Interviewer: How does an antibody grip a surface where acidic side chains crowd around exposed backbone, beside a helix bearing an arginine and a tyrosine? That is the problem posed by this archaeal AsnC family transcriptional regulator.

The target is: MAKISAFLLIQTEVGSERNVYGRLSQIEEVDFLYELFGEWDIIAKVDVESVEALDGFISDNVRTINGVKLTSTVIISR

The starting Fv is: VH: EVQLVESGGGLVKPGGSLKLSCAASGFTFSSYSMSWVRQTPEKRLEWVAMIKAKGGKKYYPDSVKGRFTISRDNAKNTLYLQMSSLRSEDTAMYYCARVDDFDTLAYWGQGTLVTVSA VL: DIQMTQSPASQSASLGESVTITCLASQTVDLELAWYQQKPGKSPQLLIYAIDNLADGVPSRFSGSGSGTKFSFKISSLQAEDFVSYYCQQGFSRPWTFGGGTKLEIK

The two are predicted to dock like this:
């Protein structure tokens, strides 16, 4: 029972969009991705074991990707 | 060099079962998602299953869901496909593939033939 | 499910000519569009990933383009070995789907 899902909104450095997208697509916790137009560049749906695991996942696996500038998290209530 | 070698194909009757294996070498197997793709006698390519690198998430199209199980043994660098309740439309060449960035199938094995016939 | 409609199903051409193959997706596939070559009796081989990136070792006469739902694959200055089959693939939405293939034949 991995039971916390969230959307991650990700803003990338200019020119890093494809690298960040490609790296995210290989991550176990990432279910799917979309490229966005506007303030945010990528949205990812992620599934993790807990809220605590979500914070660790973001800091250790997402923010460490070269070209990630900002992240914002929206936890899915169901 | 990346190598993927499938085995376990053969002739099986409808309703039967078969387990395919794919031996991987030349890369860190446990770091990559892996997939099975089949090619029908009409040359159509059909995605069959995908398993994430740690083995915790598995995905299937509706056509095989409930009948096929993808699995991996990262200690043995081996990918598996357990097939059951086989039907004639499952007849195909089954390929093992490494999933790279952008869900791209960057490396394919040579394939193993599965024939489902009465 | 995203349907990939690949055209033409077959194409004749001469050595040194250029050809273009098209894939239409029923919905956007974002960046996850790839092209594969399959020689007779062999498994498919990746040529292009992420719409327009050449895979390692692929000659520059191969190129890809497109966005959204319409994608093109072009071979410039056709060589004898290029007269084989080609497939597009979307990896954006499961189930991952392939185009129906294009067989390229020498005129």
């Amino acid at each position: 029972m991995a039971k916390i899902s969230a959307f991650l909104l990700i803003q990338t450095e200019v020119g890093s969009e494809r690298n960040v997208y490609g790296r995210l697509s290989q991550i176990e916790e990432v279910d799917f991705l979309y490229e966005l137009f506007g303030e945010w560049d990528i949205i990812a749906k992620v599934d993790v074991e807990s809220v605590e695991a979500l914070d660790g996942f973001i800091s250790d696996n997402v923010r460490t990707i070269n070209g990630v500038k900002l992240t914002s998290t929206v936890i899915i209530s169901r | 060099e990346v190598q993927l070698v499938e085995s376990g194909g053969g002739l099986v009757k409808p309703g039967g079962s078969l387990k395919l294996s794919c031996a991987a070498s030349g890369f860190t197997f446990s770091s990559y998602s892996m997939s099975w793709v089949r090619q029908t006698p009409e040359k159509r390519l059909e995605w069959v299953a995908m398993i994430k690198a740690k083995g915790g998430k598995k995905y299937y199209p509706d056509s095989v869901k409930g009948r096929f199980t993808i699995s991996r043994d990262n200690a043995k660098n081996t990918l598996y496909l357990q097939m059951s309740s086989l039907r004639s439309e499952d007849t195909a060449m089954y390929y093992c593939a490494r999933v790279d960035d952008f869900d791209t199938l960057a490396y394919w094995g040579q394939g193993t033939l599965v024939t489902v016939s009465a | 499910d995203i349907q990939m409609t690949q055209s033409p199903a077959s194409q004749s051409a001469s050595l040194g000519e250029s050809v273009t193959i098209t894939c239409l997706a029923s919905q956007t596939v974002d960046l996850e569009l790839a092209w594969y070559q399959q020689k007779p009796g062999k498994s498919p081989q990746l040529l292009i990933y992420a719409i327009d990136n050449l895979a390692d070792g692929v000659p520059s006469r191969f190129s890809g383009s497109g966005s959204g739902t319409k994608f093109s694959f072009k071979i410039s200055s056709l060589q004898a070995e290029d007269f084989v089959s080609y497939y597009c693939q979307q990896g954006f939405s499961r189930p991952w789907t392939f185009g129906g293939g294009t067989k390229l034949e020498i005129k």

Designer: All structures and effects here come from comparing computed models, not from measurement. HC and LC mark the antibody's heavy and light chains, each numbered sequentially; residues without a prefix belong to the target.

Interviewer: The first step is HC D101→E/LC L31→Y. The aspartate rests against G22 and the leucine against R18. What happens?

Designer: Predicted affinity is much higher, so this becomes the parent, the design that further substitutions build on. The glutamate extends to Q26, while the tyrosine lies against R18, Y21 and E35 and hydrogen-bonds to E35. A ring with a polar tip plausibly suits that mixed patch, though this step cannot apportion credit.

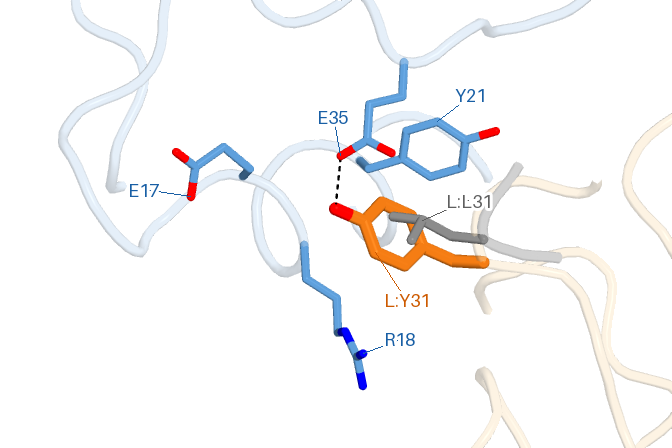
LC L31→Y beside E17, R18, Y21 and E35, with the old side chain gray, the new one orange and target residues blue. Only one of the repeated predictions is pictured each time, with dashes for its possible hydrogen bonds; only those that persist from model to model count as bonds in the text.

Interviewer: And LC Y31→R, replacing that ring against R18, Y21 and E35?

Designer: It is predicted to bind far worse. The arginine finds no stable contact, perhaps because repulsion from R18 offsets any attraction to E35.

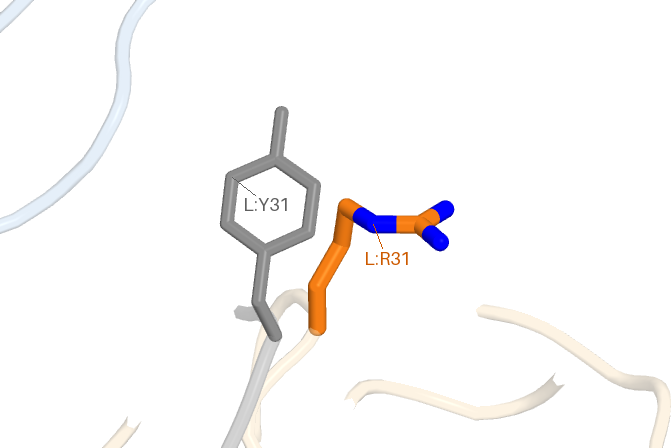
LC Y31→R, with the old binder laid onto the new pose and no target residue close enough to draw.

Interviewer: What about the opposite charge in the same patch, LC Y31→E?

Designer: Predicted affinity is again much lower. The glutamate forms a salt bridge with R18 but sits near the like-charged E35, and LC D30 loses Y21. Charge pairing apparently cannot replace the ring's fit.

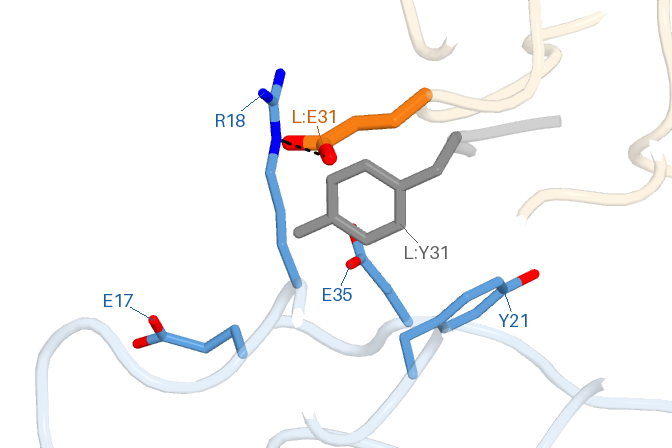
LC Y31→E beside E17, R18, Y21 and E35.

Interviewer: Next is HC K52→D/LC F92→Y. The lysine touches E28 and bonds to the V30 backbone; the phenylalanine leans on Y34.

Designer: The pair is expected to reduce affinity greatly. No reliable pose emerges, so new contacts cannot be read. I suspect the aspartate, which would face backbone carbonyls in an acidic loop, but neither substitution is isolated.

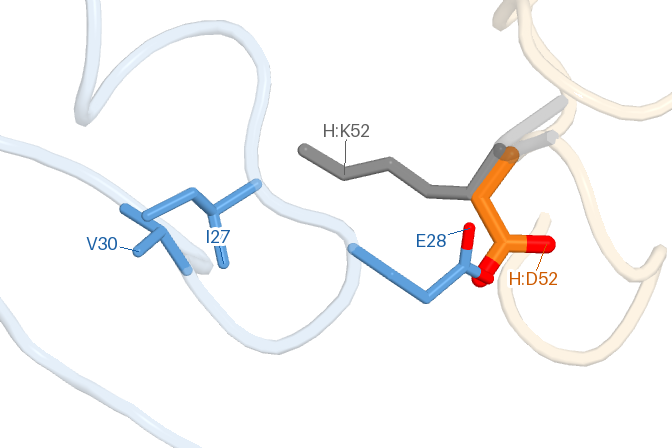
HC K52→D, laid onto the parent's pose, near I27, E28 and V30.

Interviewer: HC F102 lies against R18, Y21 and G22, and LC Y31 against R18, Y21 and E35. How does HC F102→W/LC Y31→I fare?

Designer: It is predicted to bind much worse. Tryptophan keeps the phenylalanine's contacts, whereas isoleucine only grazes R18 and E35, and LC D30 lets go of Y21. That points tentatively to the missing tyrosine.

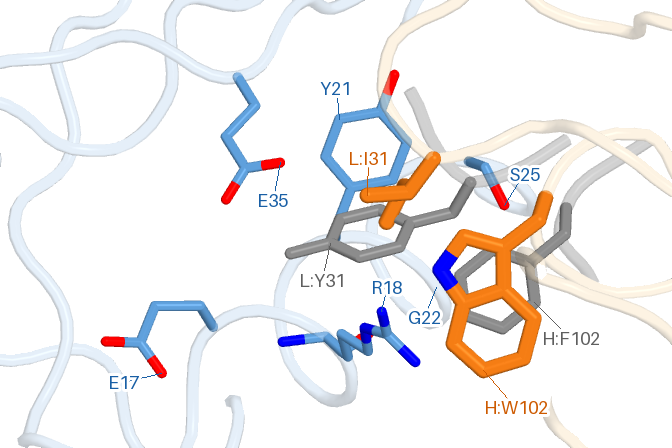
HC F102→W/LC Y31→I around R18, Y21, G22, S25 and E35.

Interviewer: Consider HC K54→R/HC K57→H. The first lysine contacts E28, and the second pairs with D47.

Designer: Predicted affinity is higher, and both carry forward. The arginine adds a salt bridge to E29. The histidine sits against E29, D31 and D47, hydrogen-bonding to D47 and the E28 backbone. Neighboring residues gain backbone bonds too, suggesting a closer fit between CDR-H2 and the acidic loop.

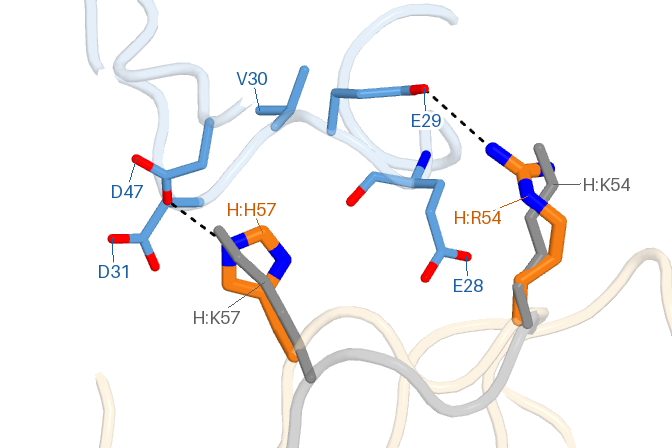
HC K54→R/HC K57→H with E28, E29, V30, D31 and D47.

Interviewer: Then HC Y32→F/LC Y31→I? The HC tyrosine skims Q26, while the LC one spans R18, Y21 and E35.

Designer: This is expected to reduce affinity sharply. Phenylalanine still skims Q26, but isoleucine holds only R18, and LC D30 again loses Y21. The damage probably lies on the LC side.

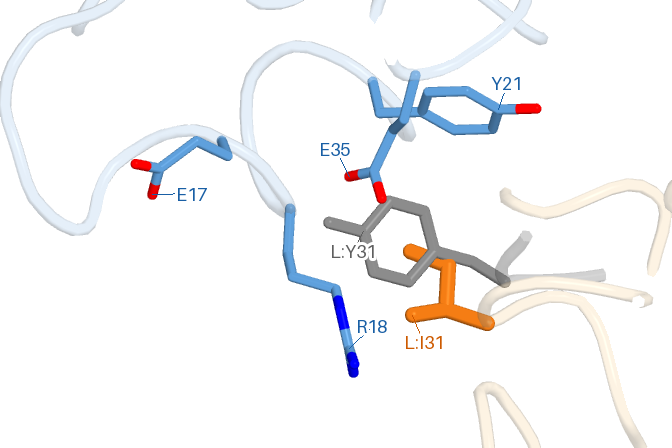
LC Y31→I beside E17, R18, Y21 and E35.

Interviewer: In HC A53→R/HC R54→G, both original residues bond to E28 through their backbones, and the arginine also lies along E28 and pairs with E29. What follows?

Designer: Predicted affinity is far lower. The new arginine reaches the Q26 backbone, but glycine gives up the packing and salt bridge. Those losses, perhaps with added loop flexibility, seem to outweigh the gain.

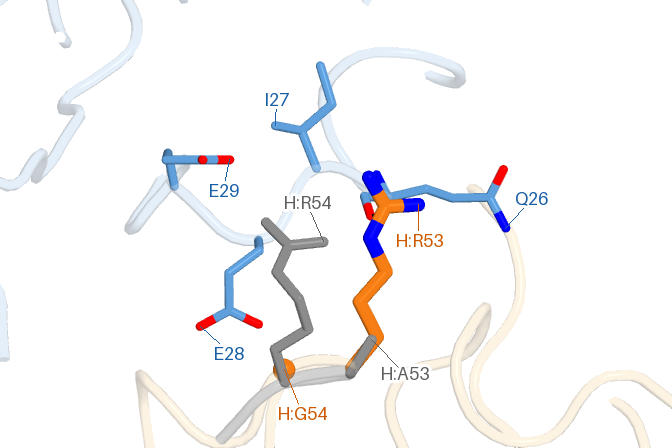
HC A53→R/HC R54→G along Q26, I27, E28 and E29.

Interviewer: What of HC H57→F/HC F102→Y? The histidine engages E28, E29, D31 and D47; the phenylalanine covers R18, Y21 and G22.

Designer: Predicted affinity is about the same, so the parent stays. HC F57 touches E28 and D47 without the histidine's hydrogen bonds, while HC Y102 keeps the ring contacts and bonds to the R18 backbone. Gains and losses may cancel.

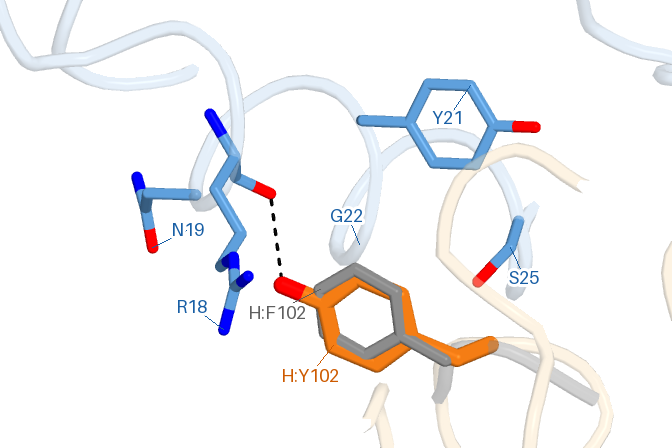
HC F102→Y with R18, N19, Y21, G22 and S25.

Interviewer: LC N53 only brushes R18 in this parent. What does LC N53→E do?

Designer: It leaves predicted affinity essentially unchanged and is not kept. A salt bridge to R18 forms, but may only repay the cost of stripping water from the charges.

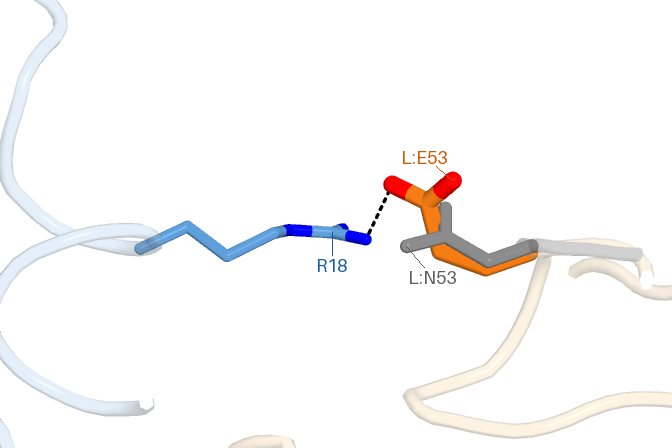
LC N53→E beside R18.

Interviewer: Take HC Y32→R/LC Y31→V, replacing the tyrosine near Q26 and the one against R18, Y21 and E35.

Designer: That variant is predicted to bind far worse. Arginine hardly meets Q26, valine touches only R18, and LC D30 loses its bonds to Y21 and the E35 backbone. Valine is probably too short to span the patch.

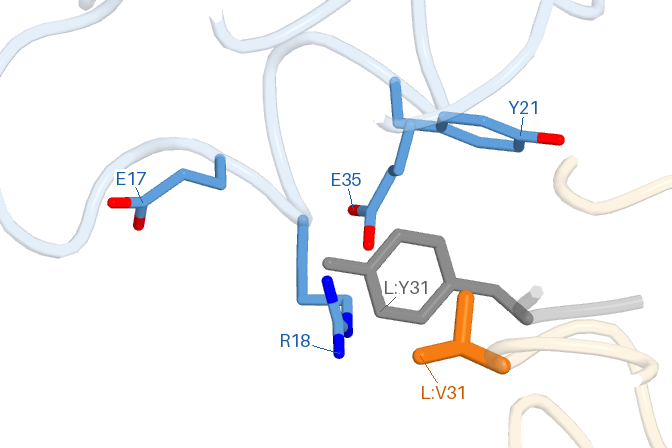
LC Y31→V beside E17, R18, Y21 and E35.

Interviewer: And HC A53→L/LC F92→H? The alanine's backbone bonds to E28, and the phenylalanine rests on Y34.

Designer: Together they are expected to enhance affinity, giving a new parent. Leucine keeps the backbone bond and adds packing against E28; histidine stays on Y34 and adds a hydrogen bond to Y21. Either could help, since each extends an existing contact.

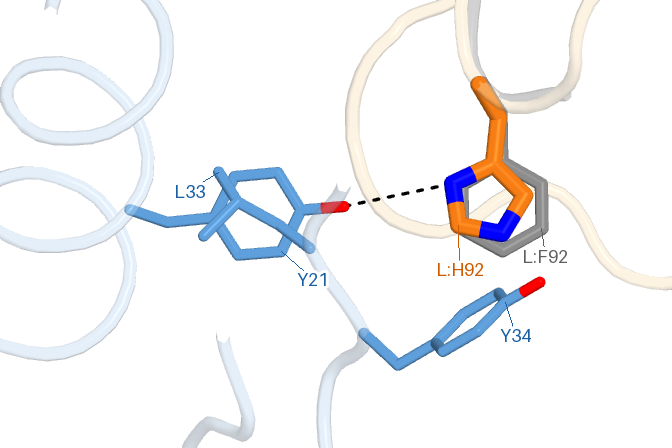
LC F92→H with Y21, L33 and Y34.

Interviewer: LC D30 bonds to Y21 and the E35 backbone, close to E35's own charge, and the LC A50 backbone bonds to R18. What about LC D30→A/LC A50→L?

Designer: Predicted affinity is lower. Alanine makes no lasting contact, leucine scarcely reaches R18, and LC D52 loses its salt bridge to R18. The hydrogen bonds of LC D30 may be worth the repulsion, or the leucine may disturb its neighbors.

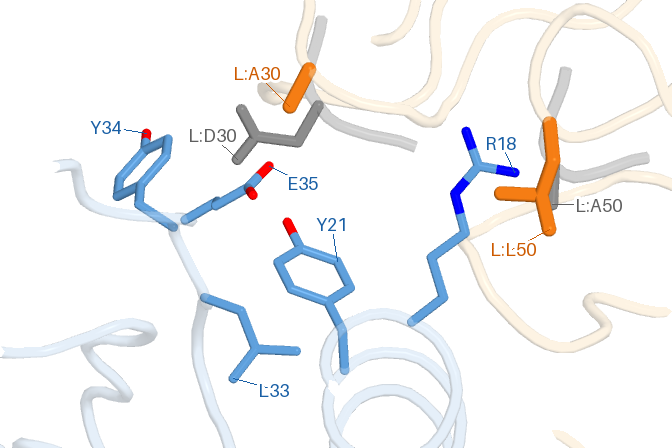
LC D30→A/LC A50→L around R18, Y21, L33, Y34 and E35.

Interviewer: HC Y59→G/LC N53→Q changes a tyrosine bonded to D31 and an asparagine now bonded to R18. The result?

Designer: It is predicted to bind about as well, and the parent stands. Glycine leaves D31 and glutamine only grazes R18. HC H57 gains contact with D31 and may compensate, or the lost bonds may contribute little.

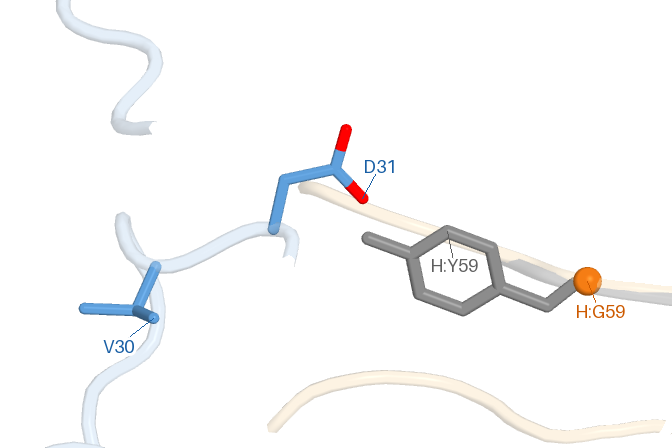
HC Y59→G near V30 and D31.

Interviewer: What about HC D103→N, where the aspartate has only a glancing contact with S25?

Designer: Predicted affinity is higher, and the substitution joins the parent. Asparagine is just as marginal at S25, so contacts do not explain it. Removing a negative charge near an acidic target is one possible reason.

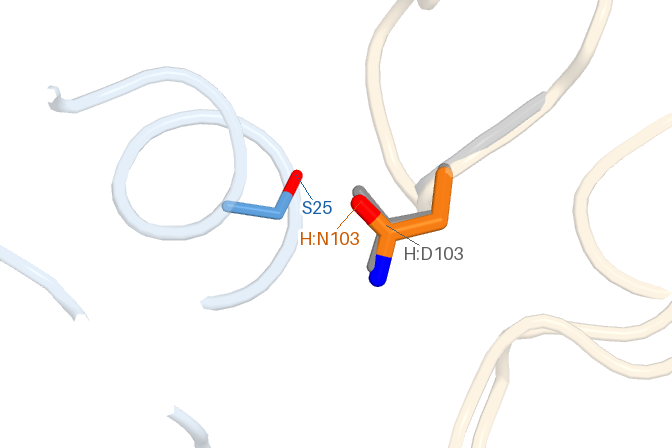
HC D103→N beside S25.

Interviewer: Now HC F102→L/LC H92→P. The phenylalanine covers R18, Y21 and G22; the histidine bonds to Y21 and touches Y34.

Designer: This is expected to reduce affinity substantially. Leucine misses R18, proline has no steady partner, and LC D30 loses its hydrogen bonds. Removing both rings likely loosens the cluster around Y21, and proline may also distort its loop.

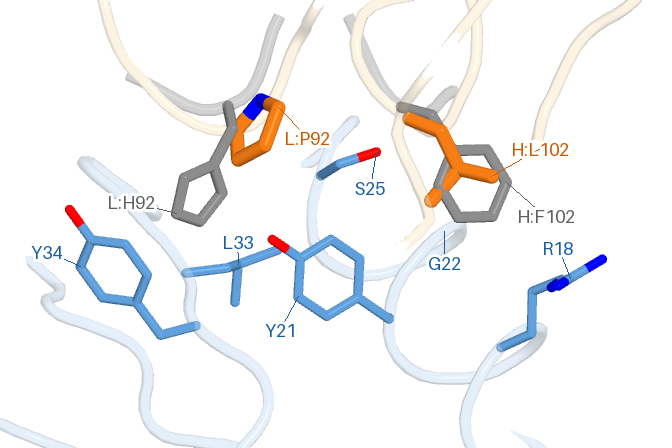
HC F102→L/LC H92→P around R18, Y21, G22, S25 and Y34.

Interviewer: How does HC Y32→N/LC Y31→I compare, given the tyrosines' light touch on Q26 and hold on R18, Y21 and E35, respectively?

Designer: Its predicted affinity is much lower. Asparagine remains peripheral. Isoleucine reaches R18 and Y21 but not E35, and both LC D30 and LC H92 lose their bonds to Y21. The LC tyrosine appears to help position its neighbors.

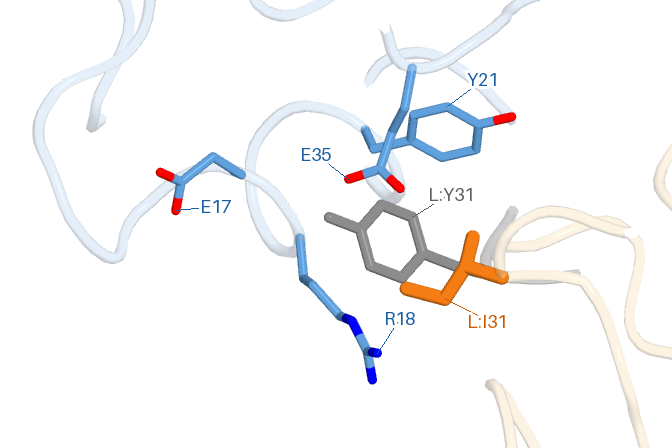
LC Y31→I with E17, R18, Y21 and E35.

Interviewer: And HC K52→H/HC F102→H? The lysine bonds to the I27 and V30 backbones and touches E28; the phenylalanine lies on R18, Y21 and G22.

Designer: The pair is predicted to bind far worse. HC H52 bonds to the E28 backbone instead, and nearby residues lose bonds to E28. HC H102 retains the ring contacts and adds a bond to the R18 backbone, though LC E32 loses its bond to Y21. Either the lysine's lost reach and charge or the more polar ring could be responsible.

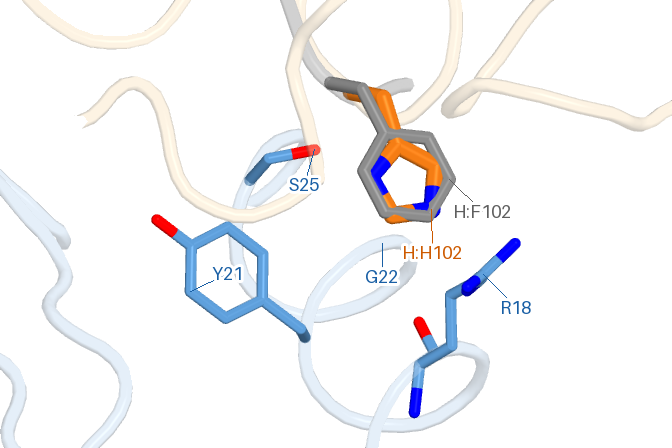
HC F102→H with R18, Y21, G22 and S25.

Interviewer: Which design comes out best overall?

Designer: The parent that gains HC D103→N. It also carries HC A53→L/HC K54→R/HC K57→H/HC D101→E/LC L31→Y/LC F92→H. Its interface is confidently modelled, and it is predicted to bind far better than the start.

Its sequence is: VH: EVQLVESGGGLVKPGGSLKLSCAASGFTFSSYSMSWVRQTPEKRLEWVAMIKLRGGHKYYPDSVKGRFTISRDNAKNTLYLQMSSLRSEDTAMYYCARVDEFNTLAYWGQGTLVTVSA VL: DIQMTQSPASQSASLGESVTITCLASQTVDYELAWYQQKPGKSPQLLIYAIDNLADGVPSRFSGSGSGTKFSFKISSLQAEDFVSYYCQQGHSRPWTFGGGTKLEIK

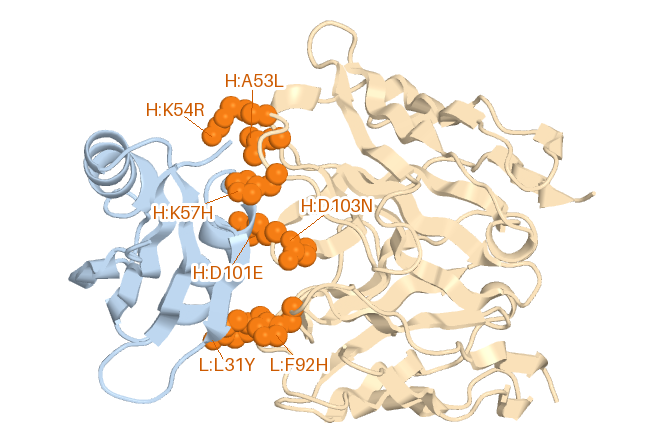
The whole final complex, with the target pale blue, the binder pale orange and side chains that differ from the start as orange spheres.

Interviewer: So what does this target want from a binder?

Designer: Around R18 and Y21, the predictions favor rings supported by hydrogen bonds. The clearest case is tyrosine at LC 31, which reaches across to E35: every variant replacing it with a charged or aliphatic residue has far lower predicted affinity. Phenylalanine, or possibly tyrosine, suits HC 102, while histidine at LC 92 and aspartate at LC 30 supply bonds to Y21.

At the acidic loop, they favor lysine at HC 52 for the backbone carbonyls, leucine at HC 53 against E28, arginine at HC 54 for E29, and histidine at HC 57 toward D47. In CDR-H3, they favor a neutral amide at HC 103 and accommodate glutamate at HC 101. Apart from LC 31 and HC 103, these preferences rest on paired substitutions and are less certain.

HC 59 and LC 53 appear tolerant. The predictions argue against trading the central rings for smaller aliphatic side chains, removing the positive residues at HC 52 and HC 54, or assuming that a new salt bridge is enough to improve a design.